The target, a DUF5082 domain-containing protein from Lactobacillales: MSNSENILLEMREIKIKKERMQDYVTQLNTKHISSKHVREDRDTTKMSGKKYDEQHEATKTIITTCVDKVKAEKEHAVHELNKKIMAYDVKLLTLGANYGLAVLAEEAEKSKNKEK

The starting design, a 77-residue minibinder: MTEEELRERVEELRRRAEEIPPDPEPEALRRFAEELRELAEEYLERPPENSEEILGAARQALEIAEIALSALEELAS

A model of the two together, with the target as the first chain:
Amino acid sequence: MSNSENILLEMREIKIKKERMQDYVTQLNTKHISSKHVREDRDTTKMSGKKYDEQHEATKTIITTCVDKVKAEKEHAVHELNKKIMAYDVKLLTLGANYGLAVLAEEAEKSKNKEK
Amino acid sequence: MTEEELRERVEELRRRAEEIPPDPEPEALRRFAEELRELAEEYLERPPENSEEILGAARQALEIAEIALSALEELAS
Repeated sequence: MSNSENILLEMREIKIKKERMQDYVTQLNTKHISSKHVREDRDTTKMSGKKYDEQHEATKTIITTCVDKVKAEKEHAVHELNKKIMAYDVKLLTLGANYGLAVLAEEAEKSKNKEK
Repeated sequence: MTEEELRERVEELRRRAEEIPPDPEPEALRRFAEELRELAEEYLERPPENSEEILGAARQALEIAEIALSALEELAS
């Protein structure tokens, strides 16, 4: 396989990896948690009995805490993914320049062989 | 999603989070998996009366956590 063909193969592999990372970013940005299910709206007259009110509030607090941590982890993952995507973009620019040089070198070698 | 399915998915999330090497970013995910496991155990013992809404929120959070973990696993590989 020629040097230019090897570079092109590497570029294709990196584009596939970048596309997977972009797909994760899209999935994470598309998924939502309904804030109405976990809003801290306290209605002291809604449920019968103090035991039911206390259990309901404890469950809402646990879920609200979990939702907040998931949102923070989502933002963290998206940040790390975007950093990797940017690194892939830089590598693709470098490989693209190397590909052009490899093609030119190969064309020059073919022209030398044909002249003599 | 059933309460048993929630428990199973949370335990799998915890297991996957523990396999990521120690690093500042995986530690936050590991703590999240432990808290979600505790939540699932408490939920199964004391189901709230409006469990459909709460289970819906838990499912949405779990879906996001599973995607984030998959992304972090791929970044670590």

The site was largely helical. The binder's second helix lay against target Ile63, Cys66, Val70 and Glu73. Its third helix ran from target Ile63 and the loop around Ile33 to a patch formed by Arg20, Met21, Tyr24 and Leu81. All structures and outcomes here were computed, and none was tested by experiment. Each trial was compared with its parent, the best design up to that point.

In trial 1, E35Q+E42D+L75H made the binder worse at holding the target, according to the prediction. Binder Glu35 and Glu42 had no steady contacts, whereas Leu75 sat against target Met21, Glu80, Leu81 and Lys84. The variant could not be placed with confidence. Losing the leucine was the likeliest cause, though this trial could not separate the mutations.

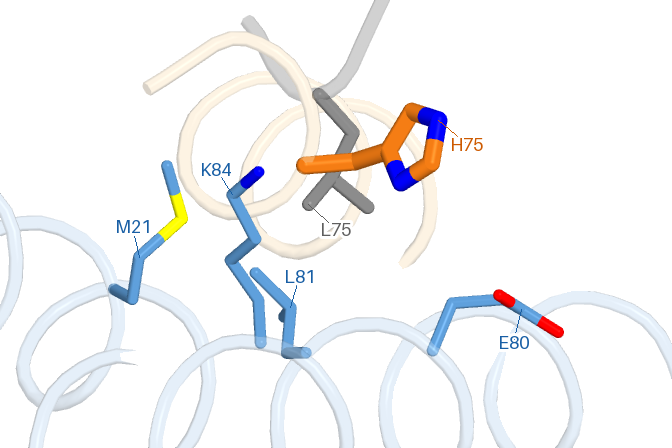
L75H laid onto the parent's pose, with the old side chain in gray, the new one in orange, and target Met21, Glu80, Leu81 and Lys84 in blue. Each close-up shows one of several predicted models, with close polar atoms joined by dashes; the text follows the consensus of the predictions, so the two can differ.

With L36K+I64N+I67W in trial 2, predicted affinity fell, and no reliable pose emerged. Binder Leu36 had covered target Cys66, Ile64 had met Lys31, Ile33 and Lys74, and Ile67 had met Gln27, Leu28 and Lys31. Putting charge, polarity and bulk into these aliphatic positions together probably spoiled the packing.

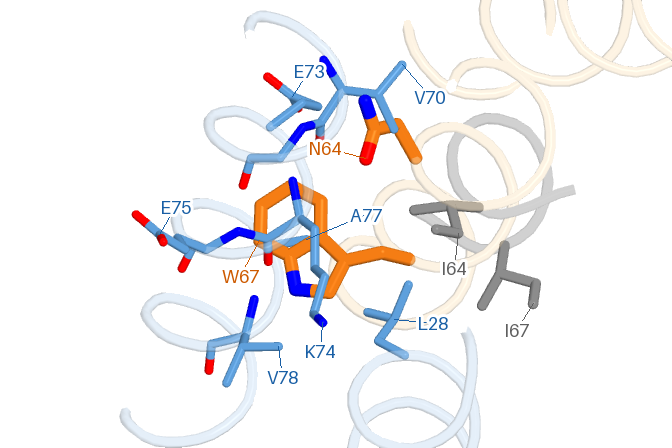
I64N and I67W laid onto the parent's pose, near target Leu28, Val67, Val70 and Lys74.

Trial 3 set L75H alone against the parent, and the variant was predicted to bind more weakly, again with an uncertain pose. The histidine was therefore enough to account for trial 1. Its polar ring was presumably a poor substitute for leucine beside target Met21 and Leu81.

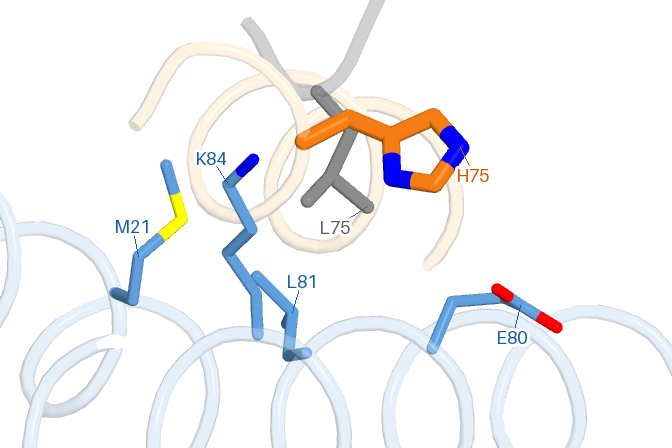
L75H laid onto the parent's pose, among target Met21, Glu80, Leu81 and Lys84.

The computed consequence of P47V+E74Q+L75F in trial 4 was weakened binding, with no dependable placement. Binder Pro47 was a loop residue without steady contacts. Glu74 had formed a salt bridge with target Arg20 and a hydrogen bond to Tyr24, and glutamine lacks the charge for that bridge. Phenylalanine kept position 75 hydrophobic but changed its shape. Any of these could have contributed.

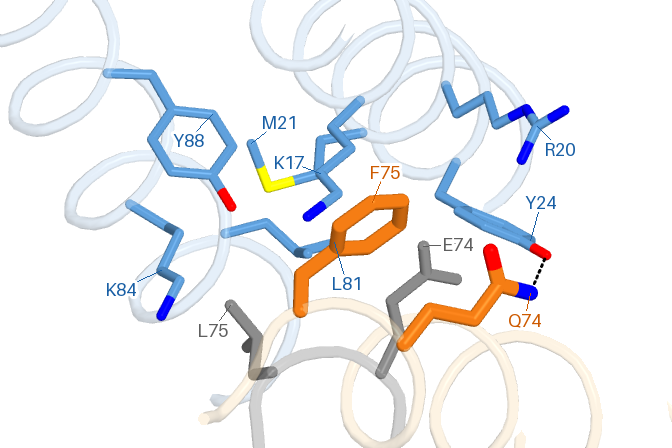
L75F and E74Q with target Arg20, Met21, Tyr24, Leu81 and Lys84.

In trial 5, the prediction had L75R loosening the binder's hold and leaving its position unresolved. Arginine might in principle have paired with target Glu80, but it also brought positive charge toward Lys84 and the nonpolar Met21 and Leu81. The patch seemed to prefer leucine despite its charged neighbors.

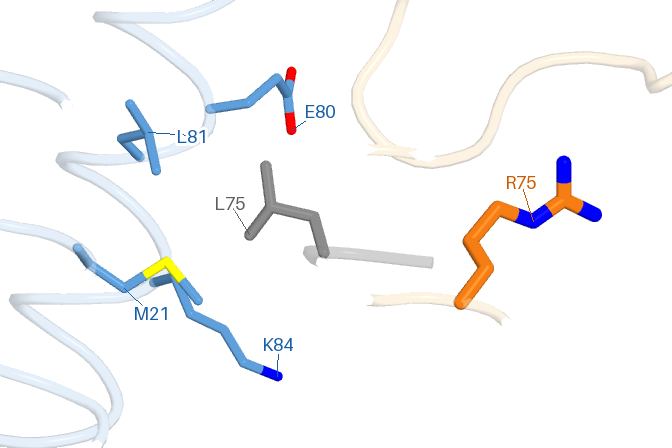
L75R laid onto the parent's pose, beside target Met21, Glu80, Leu81 and Lys84.

When Q60M+A61I went into the binder in trial 6, modelled affinity dropped and the pose became uncertain. Binder Gln60 had rested on target Ile33 and hydrogen-bonded to the backbone of Ser34, a bond that methionine is ill suited to make. Isoleucine added bulk where Ala61 had met target Val70.

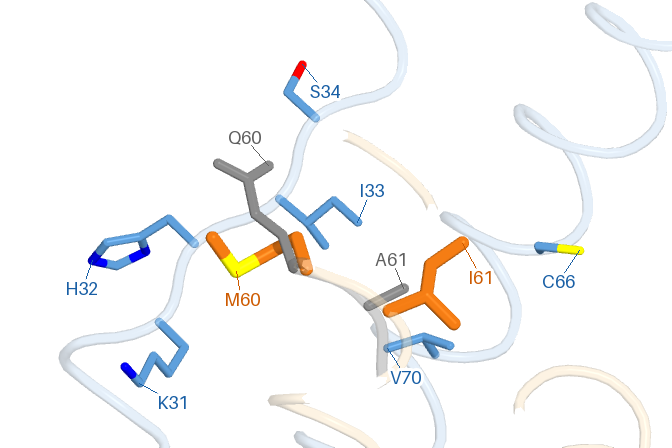
A61I and Q60M with target Ile33, Ser34, Cys66 and Val70.

The A61V variant of trial 7 was expected to bind more weakly than the parent, and it found no convincing pose. Even this modest enlargement was unfavorable on its own. There may have been little room against target Val70, and β-branched side chains such as valine and isoleucine also suit a helix less well than alanine.

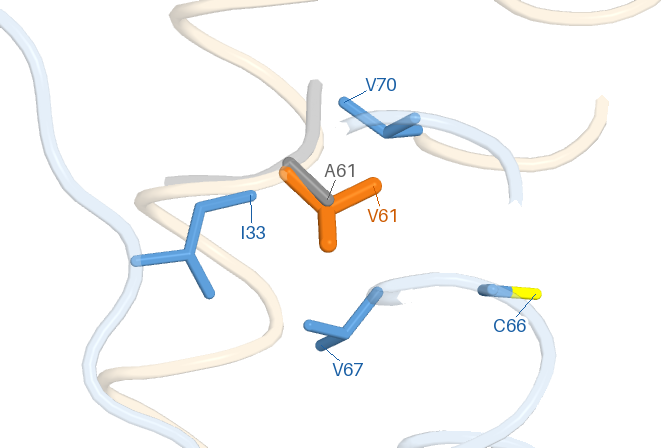
A61V with target Ile33, Cys66, Val67 and Val70.

Trial 8 combined A61V+I67M, with weakened binding as the predicted result. Methionine offered a more flexible chain where binder Ile67 had met target Gln27, Leu28 and Lys31, but the complex remained poorly defined. Since A61V had already done harm alone, this said little about Met67.

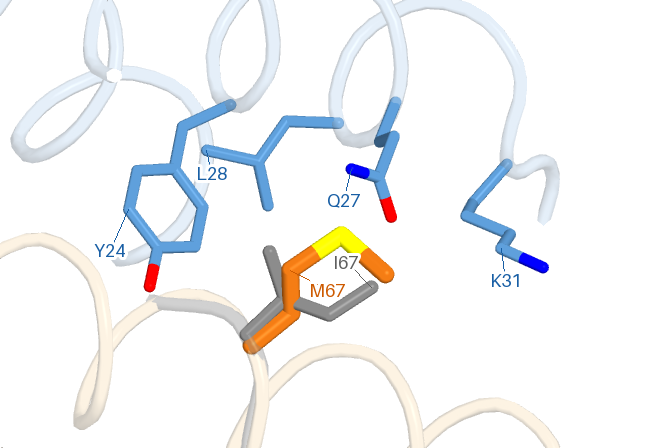
I67M with target Tyr24, Gln27, Leu28 and Lys31.

By the prediction in trial 9, A65D left the binder less able to hold the target, with no trustworthy pose. Binder Ala65 had only grazed target Val70, so lost contact explained little. More likely, aspartate placed a charge beside a nonpolar surface or destabilized the binder's helix.

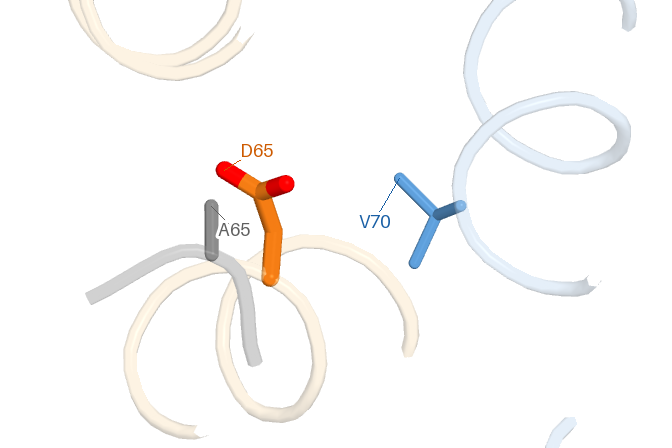
A65D beside target Val70.

On adding L29F+L36V+L75G in trial 10, computed affinity declined, and the binder had no settled position. The mutations enlarged the residue facing target Glu73, shortened the one on Cys66 and removed the side chain beside Met21 and Leu81. Gly75 fitted the earlier losses at that position, but was not isolated.

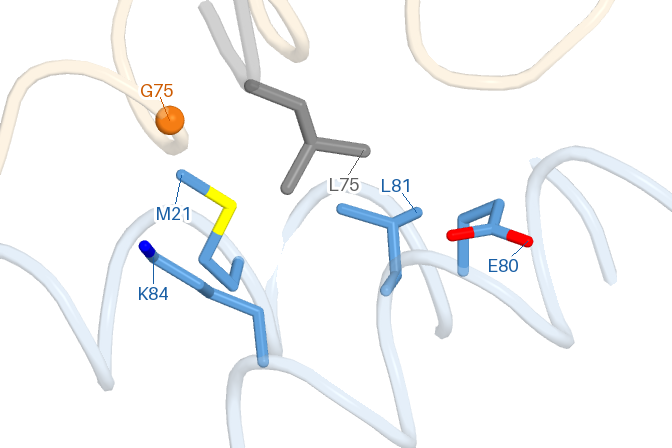
L75G laid onto the parent's pose, with target Met21, Glu80, Leu81 and Lys84.

In trial 11, the A28S+E74Y variant was predicted to bind more tightly than the parent. Binder Ser28 hydrogen-bonded to target His76, where alanine had made no steady contact. Tyr74 gave up the glutamate's salt bridge and hydrogen bond but still lay against target Arg20, Met21 and Tyr24, a surface that plausibly suited a broad aromatic ring. Binder Phe32 also moved from target Cys66 to Glu73. Neither mutation could take sole credit, and both were carried forward.

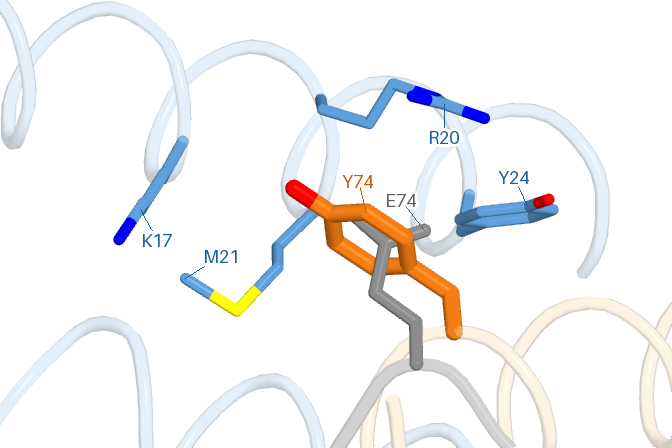
E74Y with target Lys17, Arg20, Met21 and Tyr24.

The modelled effect of L39Q in trial 12 was roughly preserved binding. Binder Leu39 had contacted target Thr65, Cys66 and Lys69, while Gln39 met Ile62 and Ile63 in a shifted pose. Binder Leu36 gained target Cys66 and Pro48 reached His56, but Ser28 lost its hydrogen bond and Ile54 left Thr59. These changes apparently balanced, and the parent was retained.

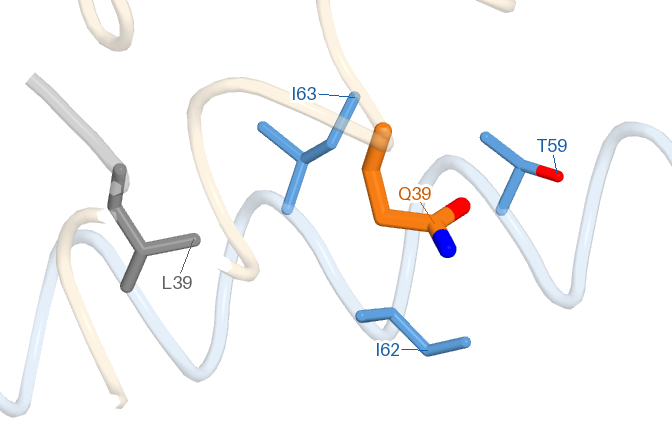
L39Q, with the old binder laid onto the new pose, near target Thr59, Ile62 and Ile63.

According to the prediction for trial 13, F32L+E35H+I67R made the binder far worse at holding the target, with no credible pose. Binder Phe32 had leaned on target Glu73, and Glu35 had by then formed a salt bridge with Lys69. The mutations removed that ring and that acid, and put Arg67 beside target Leu28 and the like-charged Lys31. Each was a plausible liability.

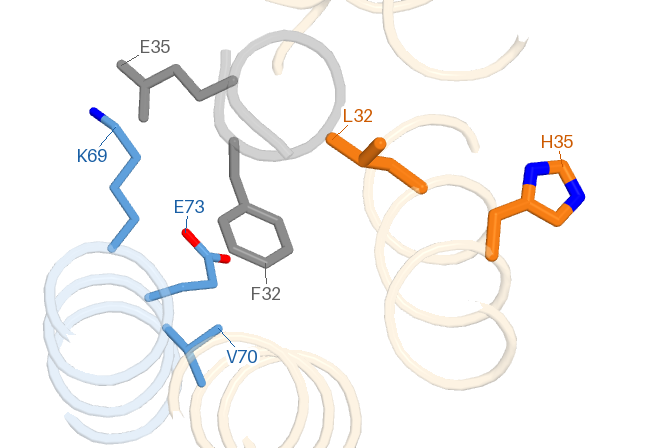
F32L and E35H laid onto the parent's pose, with target Lys69, Val70 and Glu73.

With S51T+Y74H in trial 14, predicted affinity fell steeply and the placement became unreliable. Binder Ser51 had no steady contact, so suspicion rested mainly on position 74. Histidine, smaller and more polar than tyrosine and without glutamate's negative charge, may have offered target Arg20, Met21 and Tyr24 neither broad packing nor a salt bridge.

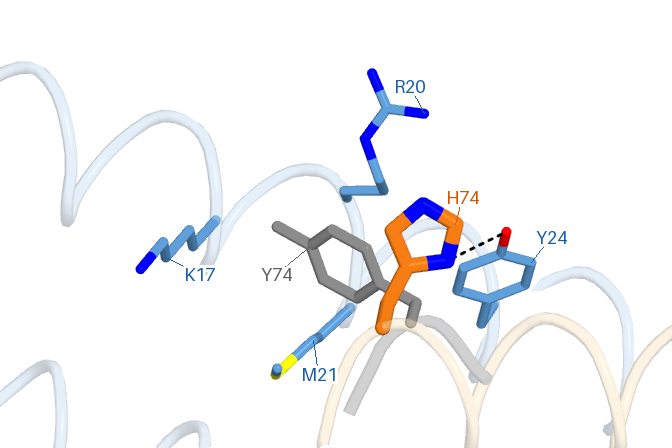
Y74H with target Lys17, Arg20, Met21 and Tyr24.

Against the parent, the L39A+R46Y+I54Y variant of trial 15 was computed to bind far more tightly. The pose shifted, and binder Ala39 met target Ile62 and Ile63 in place of Thr65, Cys66 and Lys69. Tyr46 made a backbone hydrogen bond with target His56, where arginine had merely brushed Ala58. Tyr54 covered target Lys60, Ile63 and Thr64, whereas isoleucine had met Thr59 and Ile63.

The binder's first helix also engaged, with Leu6 on target Gln55 and Ala58. A like-charge pairing between binder Glu25 and target Glu80 disappeared, although another arose between binder Glu3 and target Glu54. Binder Ser28 lost target His76, and Phe32 left Glu73. A small residue at 39 may have let the helices settle while the tyrosines extended the interface, but no mutation was isolated. All three entered the parent.

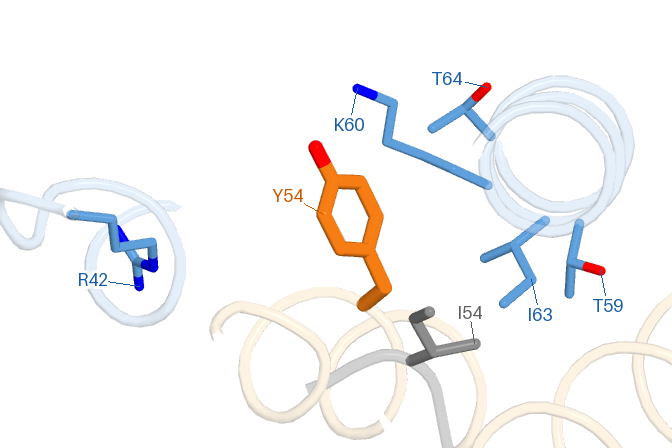
I54Y with target Arg42, Thr59, Lys60, Ile63 and Thr64.

E42L in trial 16 strengthened predicted binding and was carried forward. Binder Glu42 had packed against and hydrogen-bonded to target Thr59, which Leu42 scarcely reached, so local contacts did not explain the gain. It may have come from the first helix, where binder Glu3 left the like-charged target Glu54 for Lys51 and Tyr52. Leu6 also gained target Tyr52, though it lost Ala58, and Val10 lost Thr61.

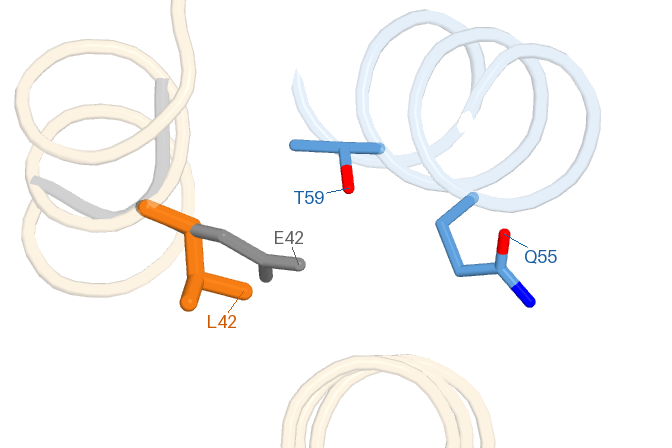
E42L with target Gln55 and Thr59.

In trial 17, V10L+L29A+A71L left the binder with a much poorer predicted hold and no well-defined pose. Binder Val10 had fitted against target Gln55 and Ala58, Leu29 against Val70 and Glu73, and Ala71 against Tyr24 and Leu81. The new leucines may have crowded close contacts while Ala29 left a gap.

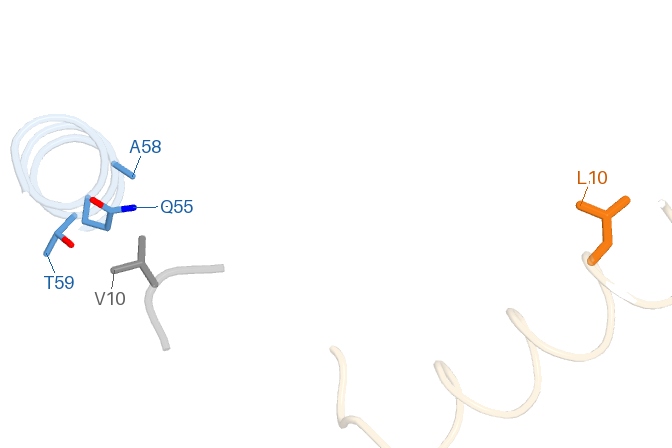
V10L laid onto the parent's pose, with target Gln55, Ala58 and Thr59.

When A39M+N50F was introduced in trial 18, expected affinity dropped sharply. Binder Ala39 had sat on target Ile63, but Met39 only skimmed Thr59. Phe50 reached target His56, where asparagine had lightly touched Val38 and Arg42. Binder Leu75 gained target Met21, yet Glu3 and Leu6 lost Tyr52, and Leu6 lost Gln55. Either larger side chain could have displaced the first helix.

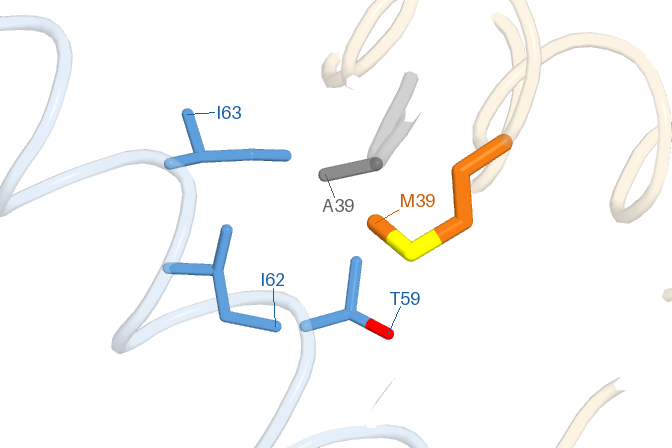
A39M with target Thr59, Ile62 and Ile63.

The best design overall came from trial 16 and carried A28S+L39A+E42L+R46Y+I54Y+E74Y. It had a confidently modelled interface and was predicted to bind far better than the start.

Its sequence: MTEEELRERVEELRRRAEEIPPDPEPESLRRFAEELREAAELYLEYPPENSEEYLGAARQALEIAEIALSALEYLAS

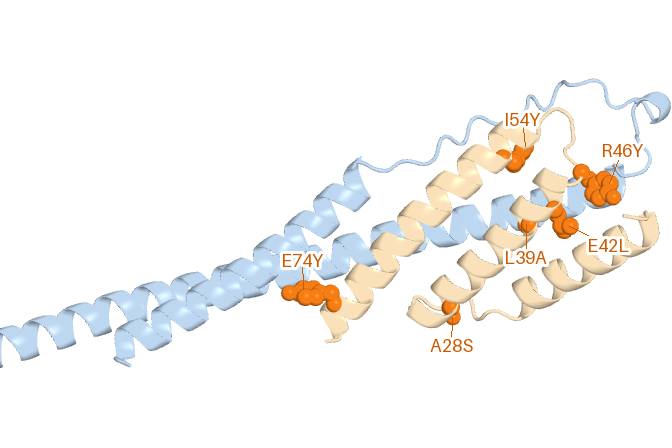
The whole final complex, with the target in pale blue, the binder in pale orange and the side chains that differ from the start as orange spheres.

The predictions favored a mostly nonpolar binder face spanning the target from Tyr24 to Tyr52. The clearest preferences, each tested by single mutations, were for binder Leu75 by target Leu81, Ala61 and Ala65 by Val70, and leucine over glutamate at 42. Histidine or arginine at 75, valine at 61 and aspartate at 65 were the substitutions to avoid.

Evidence from combined mutations favored binder Tyr74 over target Arg20, Met21 and Tyr24, Tyr54 and a small residue at 39 on Ile63, and Tyr46 by Tyr52 and His56. It also supported keeping aliphatic side chains at binder positions 29, 36, 64 and 67, a small Ala71, and Gln60 for its bond to the backbone of target Ser34. In the best model, binder Phe32 and Tyr43 added aromatic packing, while Glu3, Leu6 and Val10 covered the stretch from target Lys51 to Ala58. Designs that kept those first-helix contacts, without placing an acid beside target Glu54, were favored.